User: Which surface does this antibody Fv cover on its target, a bacterial thioredoxin-like fold domain-containing protein?

Target: MKIQVAGPGCPRCKETHKNVINACAELNLAADVEYITDIAKITQLGILATPAVIVDGKVVLSGRMPTVEELKRLLQK

Starting Fv: VH: QVQLVQSGAEVKKPGASVKVSCKAFGYTYTNQYMHWVRQAPGQGLEWVGWIAMSTGITNYAQKFQGRVTMTRDTSISTAYMELSRLRSDDTAVYYCARQLLSDGYMDIWGQGTMVTVSS VL: DIQMTQSPSSVSASVGDRVTIACRASESVVDPLNWYQQRPGKAPQLLIYAADFLESGVPSRFSGSGSGTDFTLTINSLQPEDFATYYCQQISVNPVTFGGGTKLEIK

Backbone model:
């Protein structure tokens, strides 16, 4: 499973990245987590709002900071 | 006050091109998309595409691929949309709309530019 | 592409009525789902974002709800200034798509 967190490095984006890592740890999920901060890459990927969480190429959340519990529910689907 | 002001109405013949401008006032933030949305008379809203104001990267609706070009000049806070090989069914009001990259909505809209394509 | 289907396409109502407008997405919309109001001859204006958050300055008689594929906009105690066309929008994935609109007319 590949998870990408996209955002230009604001506090909300950093916290989202941390929450994804924590959610994966709580689920015992082996995931490759990438944090994308480069604006050119974010826009090249067509990300419509930040922070964004992308799972295996599909945007599962954007435009808000998820909690660890929200991420656990999203990642278990 | 944050405002988007668009260029004036255009009348064009089929086969011509049109370039609409959208100038931003009252803000300098560059992490944004400028969307273009059109509305034919009596019809709903149709998304044309967006341009990332900081990078110039674009994303167009499939219907407009090959006919639309979106550009921007960050030194004057202006976005442009050019539509070529105009047809009568391109007659519409063309809106620009701002989306801040941190937000998932279009919060500020221009007043619209009527483009009429008639023979 | 995520298709957005609005119903009804038009509704006729009286001042003081409660009106509900539905928007259905062809696929689950995670975030954001937005509602815009367009008065005759004017540009659209943001009304509700992220399904149920009111934009600044929007009266509390407007509310949004829903998740996944089914969303609603509700206007409690309709006022004369509410006669307009309403559009839902998904901006979760490219291409951005709008519903076909719902025209609210005075009876």
């Amino acid at each position: 499973m590949k998870i990408q967190v996209a955002g230009p490095g604001c506090p909300r984006c950093k916290e989202t990245h941390k929450n994804v890592i924590n959610a994966c740890a709580e689920l015992n999920l082996a995931a490759d987590v990438e944090y994308i901060t480069d604006i050119a890459k974010i826009t090249q990927l067509g990300i419509l709002a930040t922070p964004a969480v992308i799972v295996d190429g599909k945007v599962v959340l954007s435009g808000r900071m998820p909690t660890v519990e929200e991420l656990k529910r999203l990642l278990q689907k | 006050q944050v405002q988007l002001v668009q260029s004036g109405a255009e009348v064009k013949k089929p086969g011509a091109s049109v370039k609409v401008s959208c100038k931003a006032f009252g803000y300098t933030y560059t992490n944004q998309y400028m969307h273009w949305v059109r509305q034919a008379p009596g019809q709903g809203l149709e998304w044309v595409g967006w341009i990332a104001m900081s990078t110039g990267i674009t994303n167009y609706a499939q219907k407009f691929q090959g006919r639309v070009t979106m550009t921007r000049d960050t030194s004057i806070s202006t976005a442009y949309m050019e539509l070529s090989r105009l047809r009568s069914d391109d007659t519409a009001v063309y809106y620009c709309a701002r989306q801040l990259l941190s937000d998932g909505y279009m919060d500020i809209w221009g007043q619209g530019t009527m483009v009429t394509v008639s023979s | 592409d995520i298709q957005m289907t609005q119903s009804p396409s038009s509704v006729s109502a009286s001042v003081g009525d409660r009106v509900t407008i539905a928007c259905r997405a062809s696929e689950s919309v995670v975030d954001p789902l937005n509602w815009y109001q367009q008065r005759p001859g004017k540009a659209p204006q943001l009304l509700i974002y992220a399904a149920d958050f009111l934009e600044s300055g929007v009266p509390s008689r407007f509310s949004g709800s829903g998740s996944g594929t089914d969303f609603t906009l509700t206007i409690n105690s309709l006022q004369p200034e509410d006669f307009a066309t309403y559009y839902c929008q998904q901006i979760s994935v490219n291409p951005v798509t709008f519903g076909g609109g719902t025209k609210l007319e005075i009876k």

Advisor: It covers a short helix, the loop that follows, and neighbouring strand and loop residues. All structures and outcomes here come from computation, with no affinity measured. H: and L: mark the binder's heavy and light chains, each numbered sequentially, and target residues have no prefix.

User: H:Y33 rests against T43, I47 and L48 and hydrogen-bonds to the I47 backbone. Give me a call on H:Y33R: keep, cut, or indifferent?

Advisor: Cut; predicted binding worsens sharply. The variant cannot be placed reliably, so its contacts are unknown. A flexible, charged arginine probably substitutes poorly for a ring on this largely nonpolar patch.

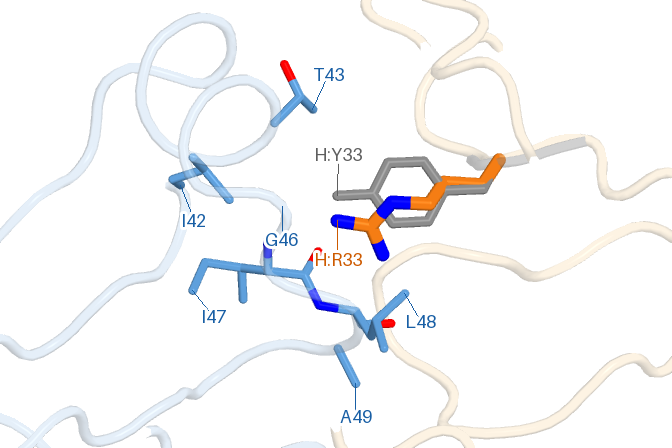
H:Y33R is overlaid on the earlier pose near T43, I47 and L48, with the old side chain gray, the new one orange and target residues blue. In every panel, a dashed line is a polar contact in that particular model; only those that persist from model to model count as bonds in the text.

User: L:S92 grazes L48 and V59. True or false: L:S92T would cost some predicted binding.

Advisor: False; modelled binding is retained, and the running best stands. Threonine only brushes L48, so its extra methyl seems to add little.

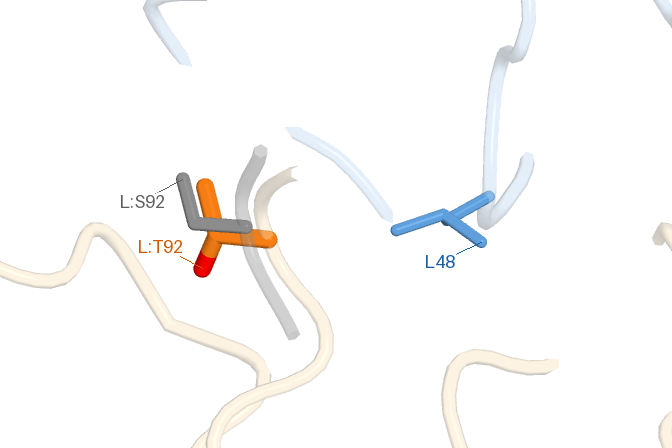
L:S92T is shown beside target L48.

User: L:P32 lightly touches S62. Does L:P32N reduce predicted affinity?

Advisor: No, it raises it greatly in the prediction, and this variant becomes the running best. Asparagine also just grazes S62 here, while L:V30 loses its close contact with V60 and L61, so the contacts don't explain the gain. Replacing proline may free the loop while supplying a small polar group.

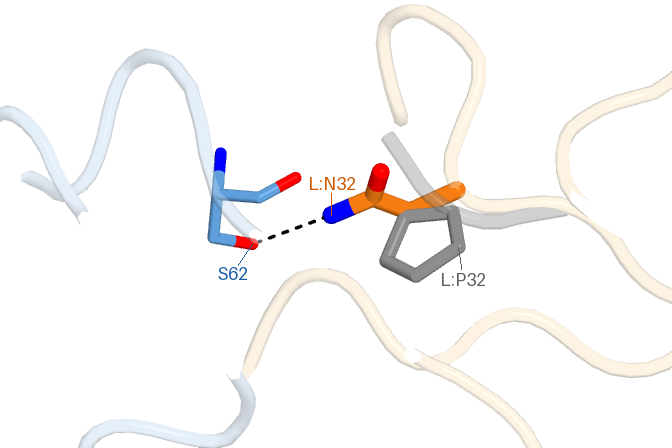
L:P32N is shown beside target S62.

User: H:N31, in the first heavy-chain loop, lies against I39. Keep, cut, or indifferent on H:N31Y?

Advisor: Keep; computed binding improves, and the swap joins L:P32N in the running best. Tyrosine reaches P8 as well as I39, though H:T55 eases off A40. The ring plausibly helps by covering more nonpolar surface.

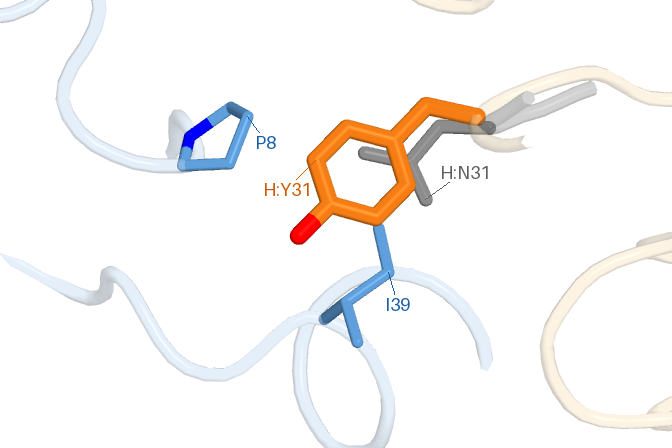
H:N31Y appears with target P8 and I39.

User: H:Q99, in the third heavy-chain loop, hydrogen-bonds to the L48 backbone. True or false: H:Q99F would cost predicted binding.

Advisor: True, the predicted loss is large, so glutamine stays. Phenylalanine presses on L48 without that bond, while H:L101 loses its packing against T50 and L:I91 against L48. New contacts from H:T30 and H:Y31 apparently cannot compensate for the missing bond and disturbed fit.

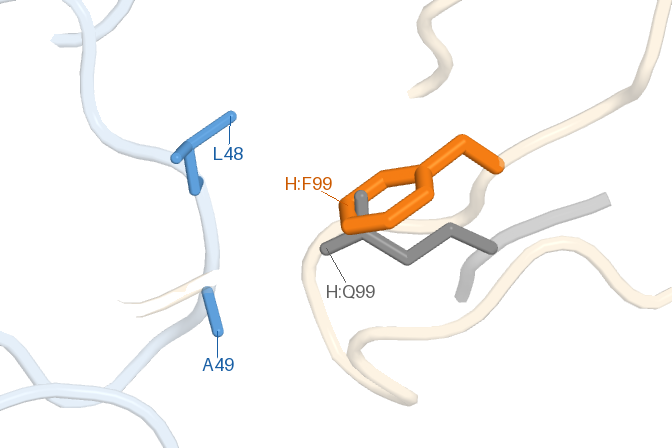
H:Q99F appears with target L48 and A49.

User: Back to H:Y33, with its ring on T43, I47 and L48 and its backbone bond to I47. Does H:Y33L reduce modelled affinity?

Advisor: Yes, modelled affinity falls steeply, and tyrosine stays. Leucine scarcely reaches I47 and L48 and cannot make the bond; L:N32 also loses a hydrogen bond that it makes to the S62 backbone in the running best. Taken with arginine, this suggests the position needs tyrosine's ring, its hydroxyl, or both.

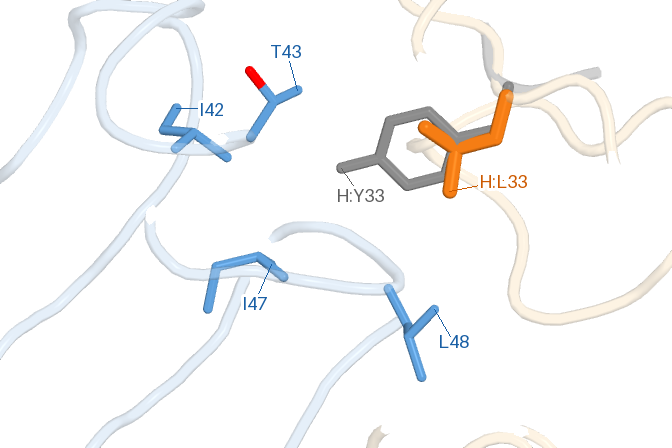
H:Y33L is shown among target I42, T43, I47 and L48.

User: H:I57 leans on T43 and Q44 in the helix. What's your call on H:I57L?

Advisor: Cut; predicted binding worsens. Leucine meets the same residues, so the contacts leave the drop unexplained. Its different branching may fit the helix less comfortably.

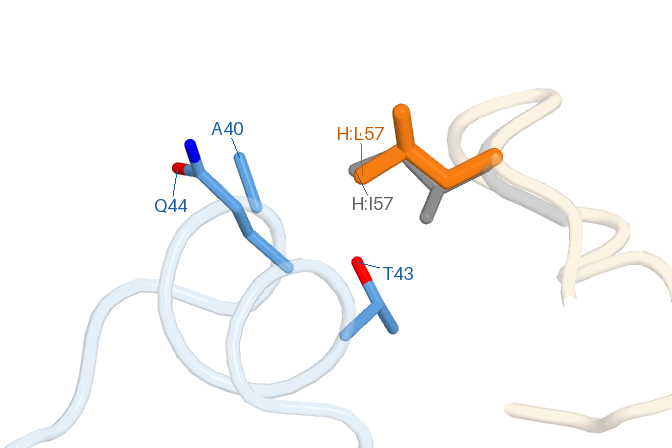
H:I57L is shown near target A40, T43 and Q44.

User: H:L101 sits against T50, and their backbones share a hydrogen bond. True or false: H:L101A would cost computed binding.

Advisor: True, much of the computed binding is lost, and leucine stays. No dependable bound arrangement emerges. Alanine has the same backbone groups, so leucine's bulk probably helps hold them in place.

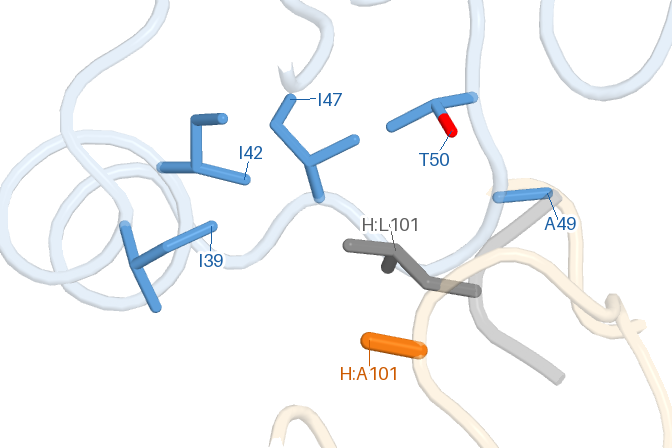
H:L101A appears with target I39, I42, I47, A49 and T50.

User: Returning to H:I57 on T43 and Q44, does H:I57S reduce predicted affinity?

Advisor: No, the prediction is about the same, so isoleucine remains. Serine touches T43 and hydrogen-bonds to it, perhaps offsetting the lost Q44 contact. Given the leucine result, fit seems to matter more here than hydrophobicity.

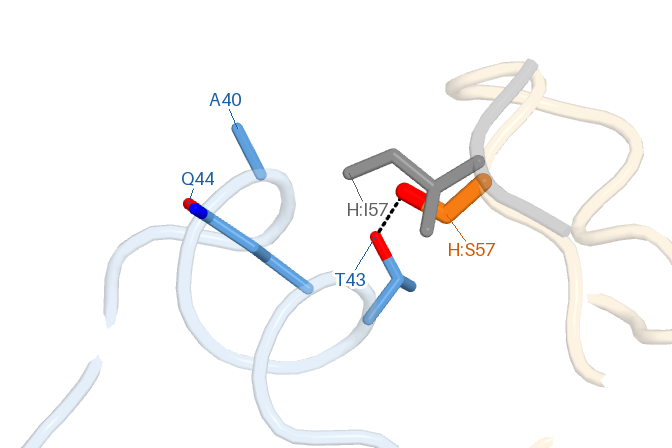
H:I57S is shown near target A40, T43 and Q44.

User: L:I91, in the third light-chain loop, nestles against L48. Keep, cut, or indifferent on L:I91Y?

Advisor: Cut; modelled binding worsens. Tyrosine contacts both L48 and A49, but L:N32 loses its bond to the S62 backbone and L:D31 comes near the similarly negative E70. The larger ring may be nudging the light chain out of position.

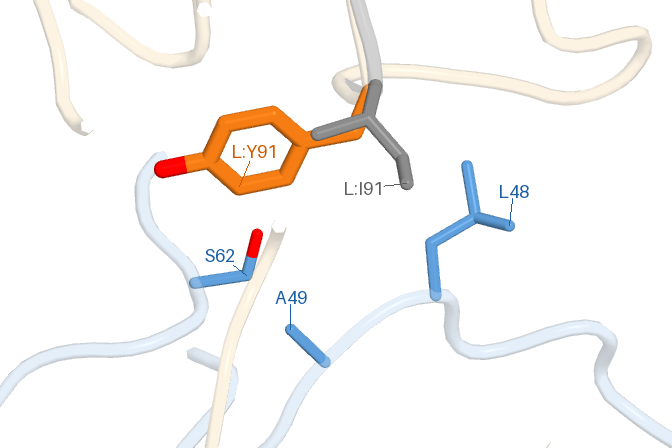
L:I91Y appears with target L48, A49 and S62.

User: L:V30 now only skims V60. True or false: L:V30I would cost predicted binding.

Advisor: False; predicted binding holds level, and valine stays. Isoleucine sits more firmly on V60, but that strand contact appears to count for little.

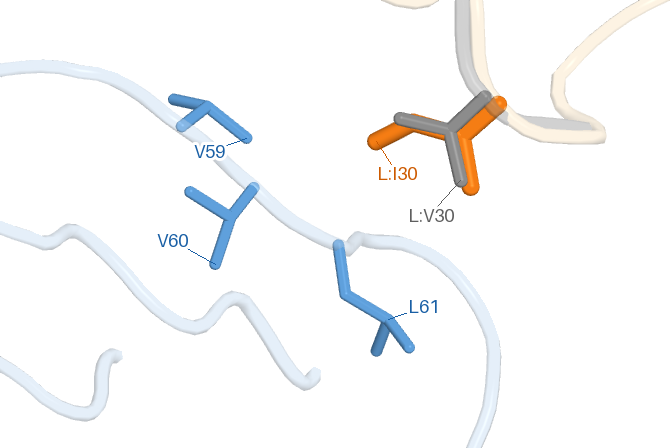
L:V30I is shown beside target V59, V60 and L61.

User: H:A52, in the second heavy-chain loop, is tucked against T43. Does H:A52L reduce computed affinity?

Advisor: Yes, computed affinity drops heavily, so alanine stays. Leucine merely brushes I39 and T43. H:Y33 loses its packing against T43 and I47, H:W50 trades G46 for T43, and L:D31 approaches E70. The extra bulk probably pries neighbouring residues off the target.

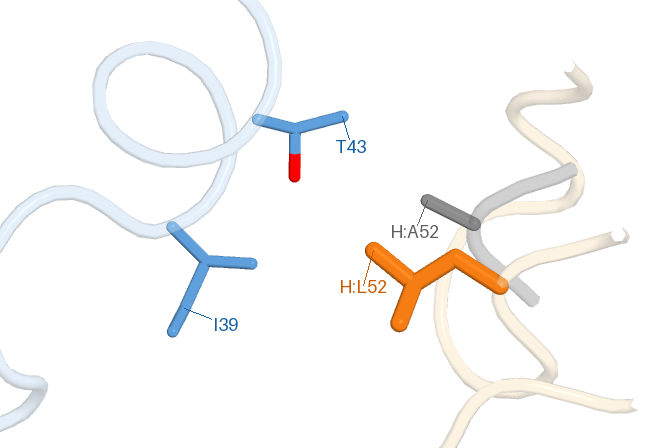
H:A52L appears with target I39 and T43.

User: L:S92 still has only glancing contact with L48 and V59. What's your call on L:S92L?

Advisor: Keep; predicted binding improves, and the swap enters the running best. Leucine touches L48, V59 and S62 only lightly, so the contacts offer no clear cause. It may shelter a little nonpolar surface beyond the reach of serine or threonine.

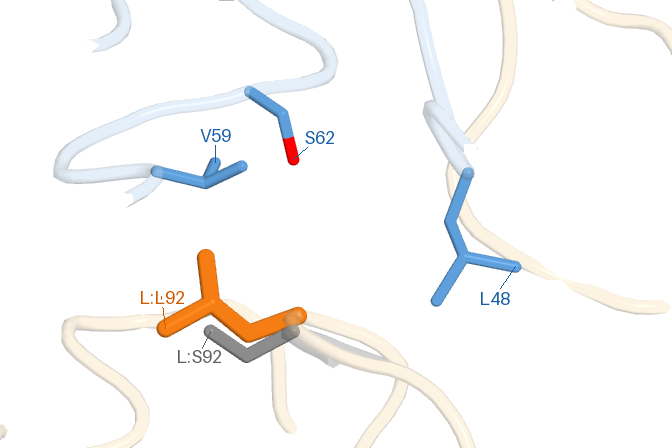
L:S92L is shown among target L48, V59 and S62.

User: L:N94 hydrogen-bonds to the G46 backbone and rests on L48. True or false: L:N94S would cost modelled binding.

Advisor: True, modelled binding weakens, and asparagine stays. Serine loses the bond and hardly meets either residue, probably because it is too short.

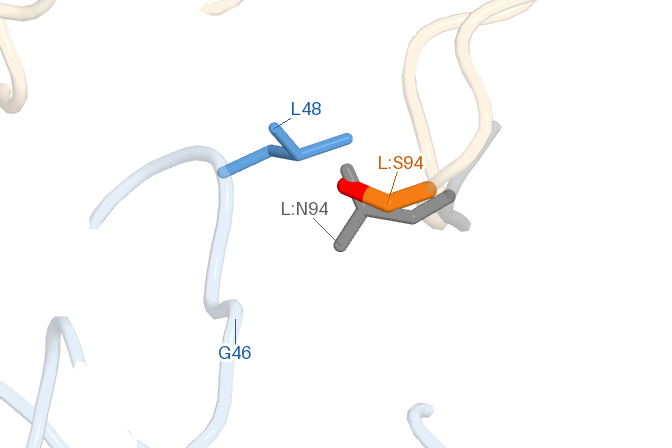
L:N94S appears with target G46 and L48.

User: Starting from those same G46 and L48 contacts, does L:N94D reduce predicted affinity?

Advisor: Yes, the predicted reduction is large, and the swap is dropped. Aspartate keeps the L48 contact and H:W50 gains one with T43, but the G46 bond disappears. Aspartate lacks asparagine's hydrogen-bond donor and likely puts negative charge near a backbone carbonyl, which could explain why it fares worse than serine.

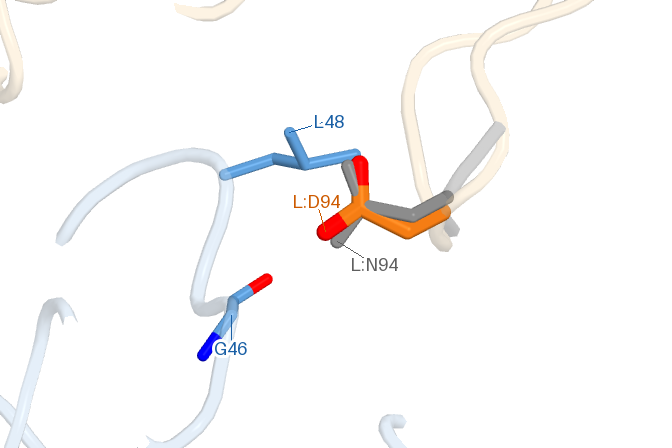
L:N94D is shown beside target G46 and L48.

User: H:D103 makes faint contact with L48 and A49. Keep, cut, or indifferent on H:D103E?

Advisor: Indifferent; computed binding is flat, so aspartate remains. Glutamate keeps the charge and the same marginal contacts, suggesting its added length finds nothing useful.

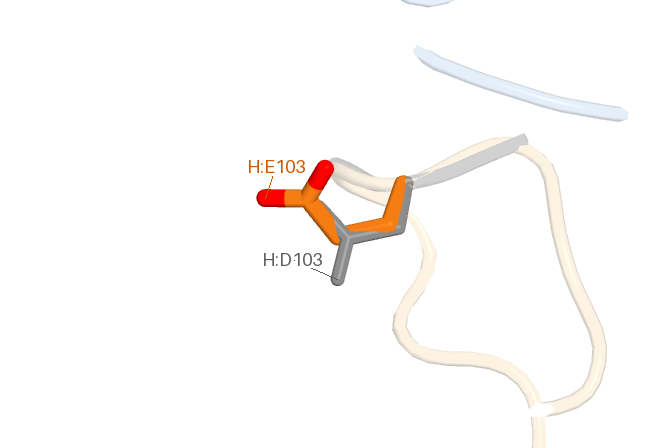
H:D103E is shown with no target residue close enough to draw.

User: In the running best, L:N32 hydrogen-bonds to the backbone and side chain of S62. True or false: L:N32Y would cost predicted binding.

Advisor: True, predicted binding suffers badly, and asparagine stays. Tyrosine lies against L61 and S62, keeps the backbone bond and adds a bond to R64, but loses the one to the S62 side chain. Alongside proline's showing, that suggests a compact polar residue suits this spot.

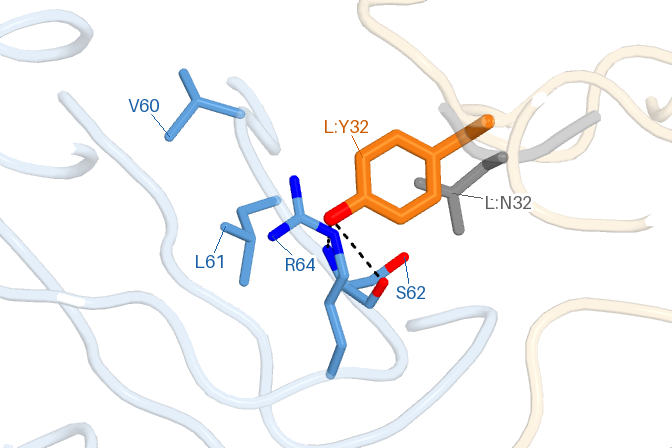
L:N32Y appears with target V60, L61, S62 and R64.

User: Which variant ranks highest overall?

Advisor: The one carrying H:N31Y/L:P32N/L:S92L. It is predicted to bind far better than the start, with a confidently modelled interface.

Its sequence: VH: QVQLVQSGAEVKKPGASVKVSCKAFGYTYTYQYMHWVRQAPGQGLEWVGWIAMSTGITNYAQKFQGRVTMTRDTSISTAYMELSRLRSDDTAVYYCARQLLSDGYMDIWGQGTMVTVSS VL: DIQMTQSPSSVSASVGDRVTIACRASESVVDNLNWYQQRPGKAPQLLIYAADFLESGVPSRFSGSGSGTDFTLTINSLQPEDFATYYCQQILVNPVTFGGGTKLEIK

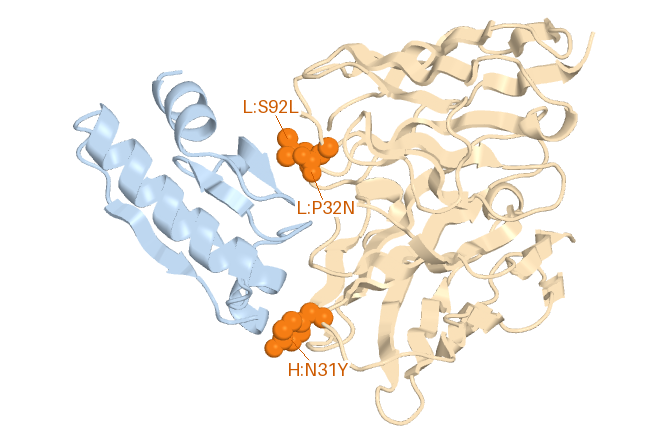
The whole final complex is shown with the target pale blue, the binder pale orange and side chains that differ from the start as orange spheres.

User: What does this target want from a binder?

Advisor: The predictions favor surrounding L48 with nonpolar surface while hydrogen-bonding to the backbone of its loop. H:Y33, H:W50, L:I91 and L:V96 provide the surface. The bonds run from L:N94 to G46, H:Y33 to I47, H:Q99 to L48 and H:L101 to T50. That points to tyrosine at H:33, amides at H:99 and L:94, and leucine's bulk at H:101.

Around this core, they favor an aromatic at H:31 over P8 and I39, a small residue at H:52, asparagine at L:32 facing S62, and leucine at L:92. Isoleucine or serine serves at H:57, and L:D31 forms a modelled salt bridge with R64, though no variant tests its worth. Conservative swaps at L:30 and H:103 make little difference.

They argue against bulky replacements at H:52, L:32 and L:91, leucine at H:57, negative charge at L:94, and giving up a hydrogen bond to the target loop's backbone for more hydrophobic contact.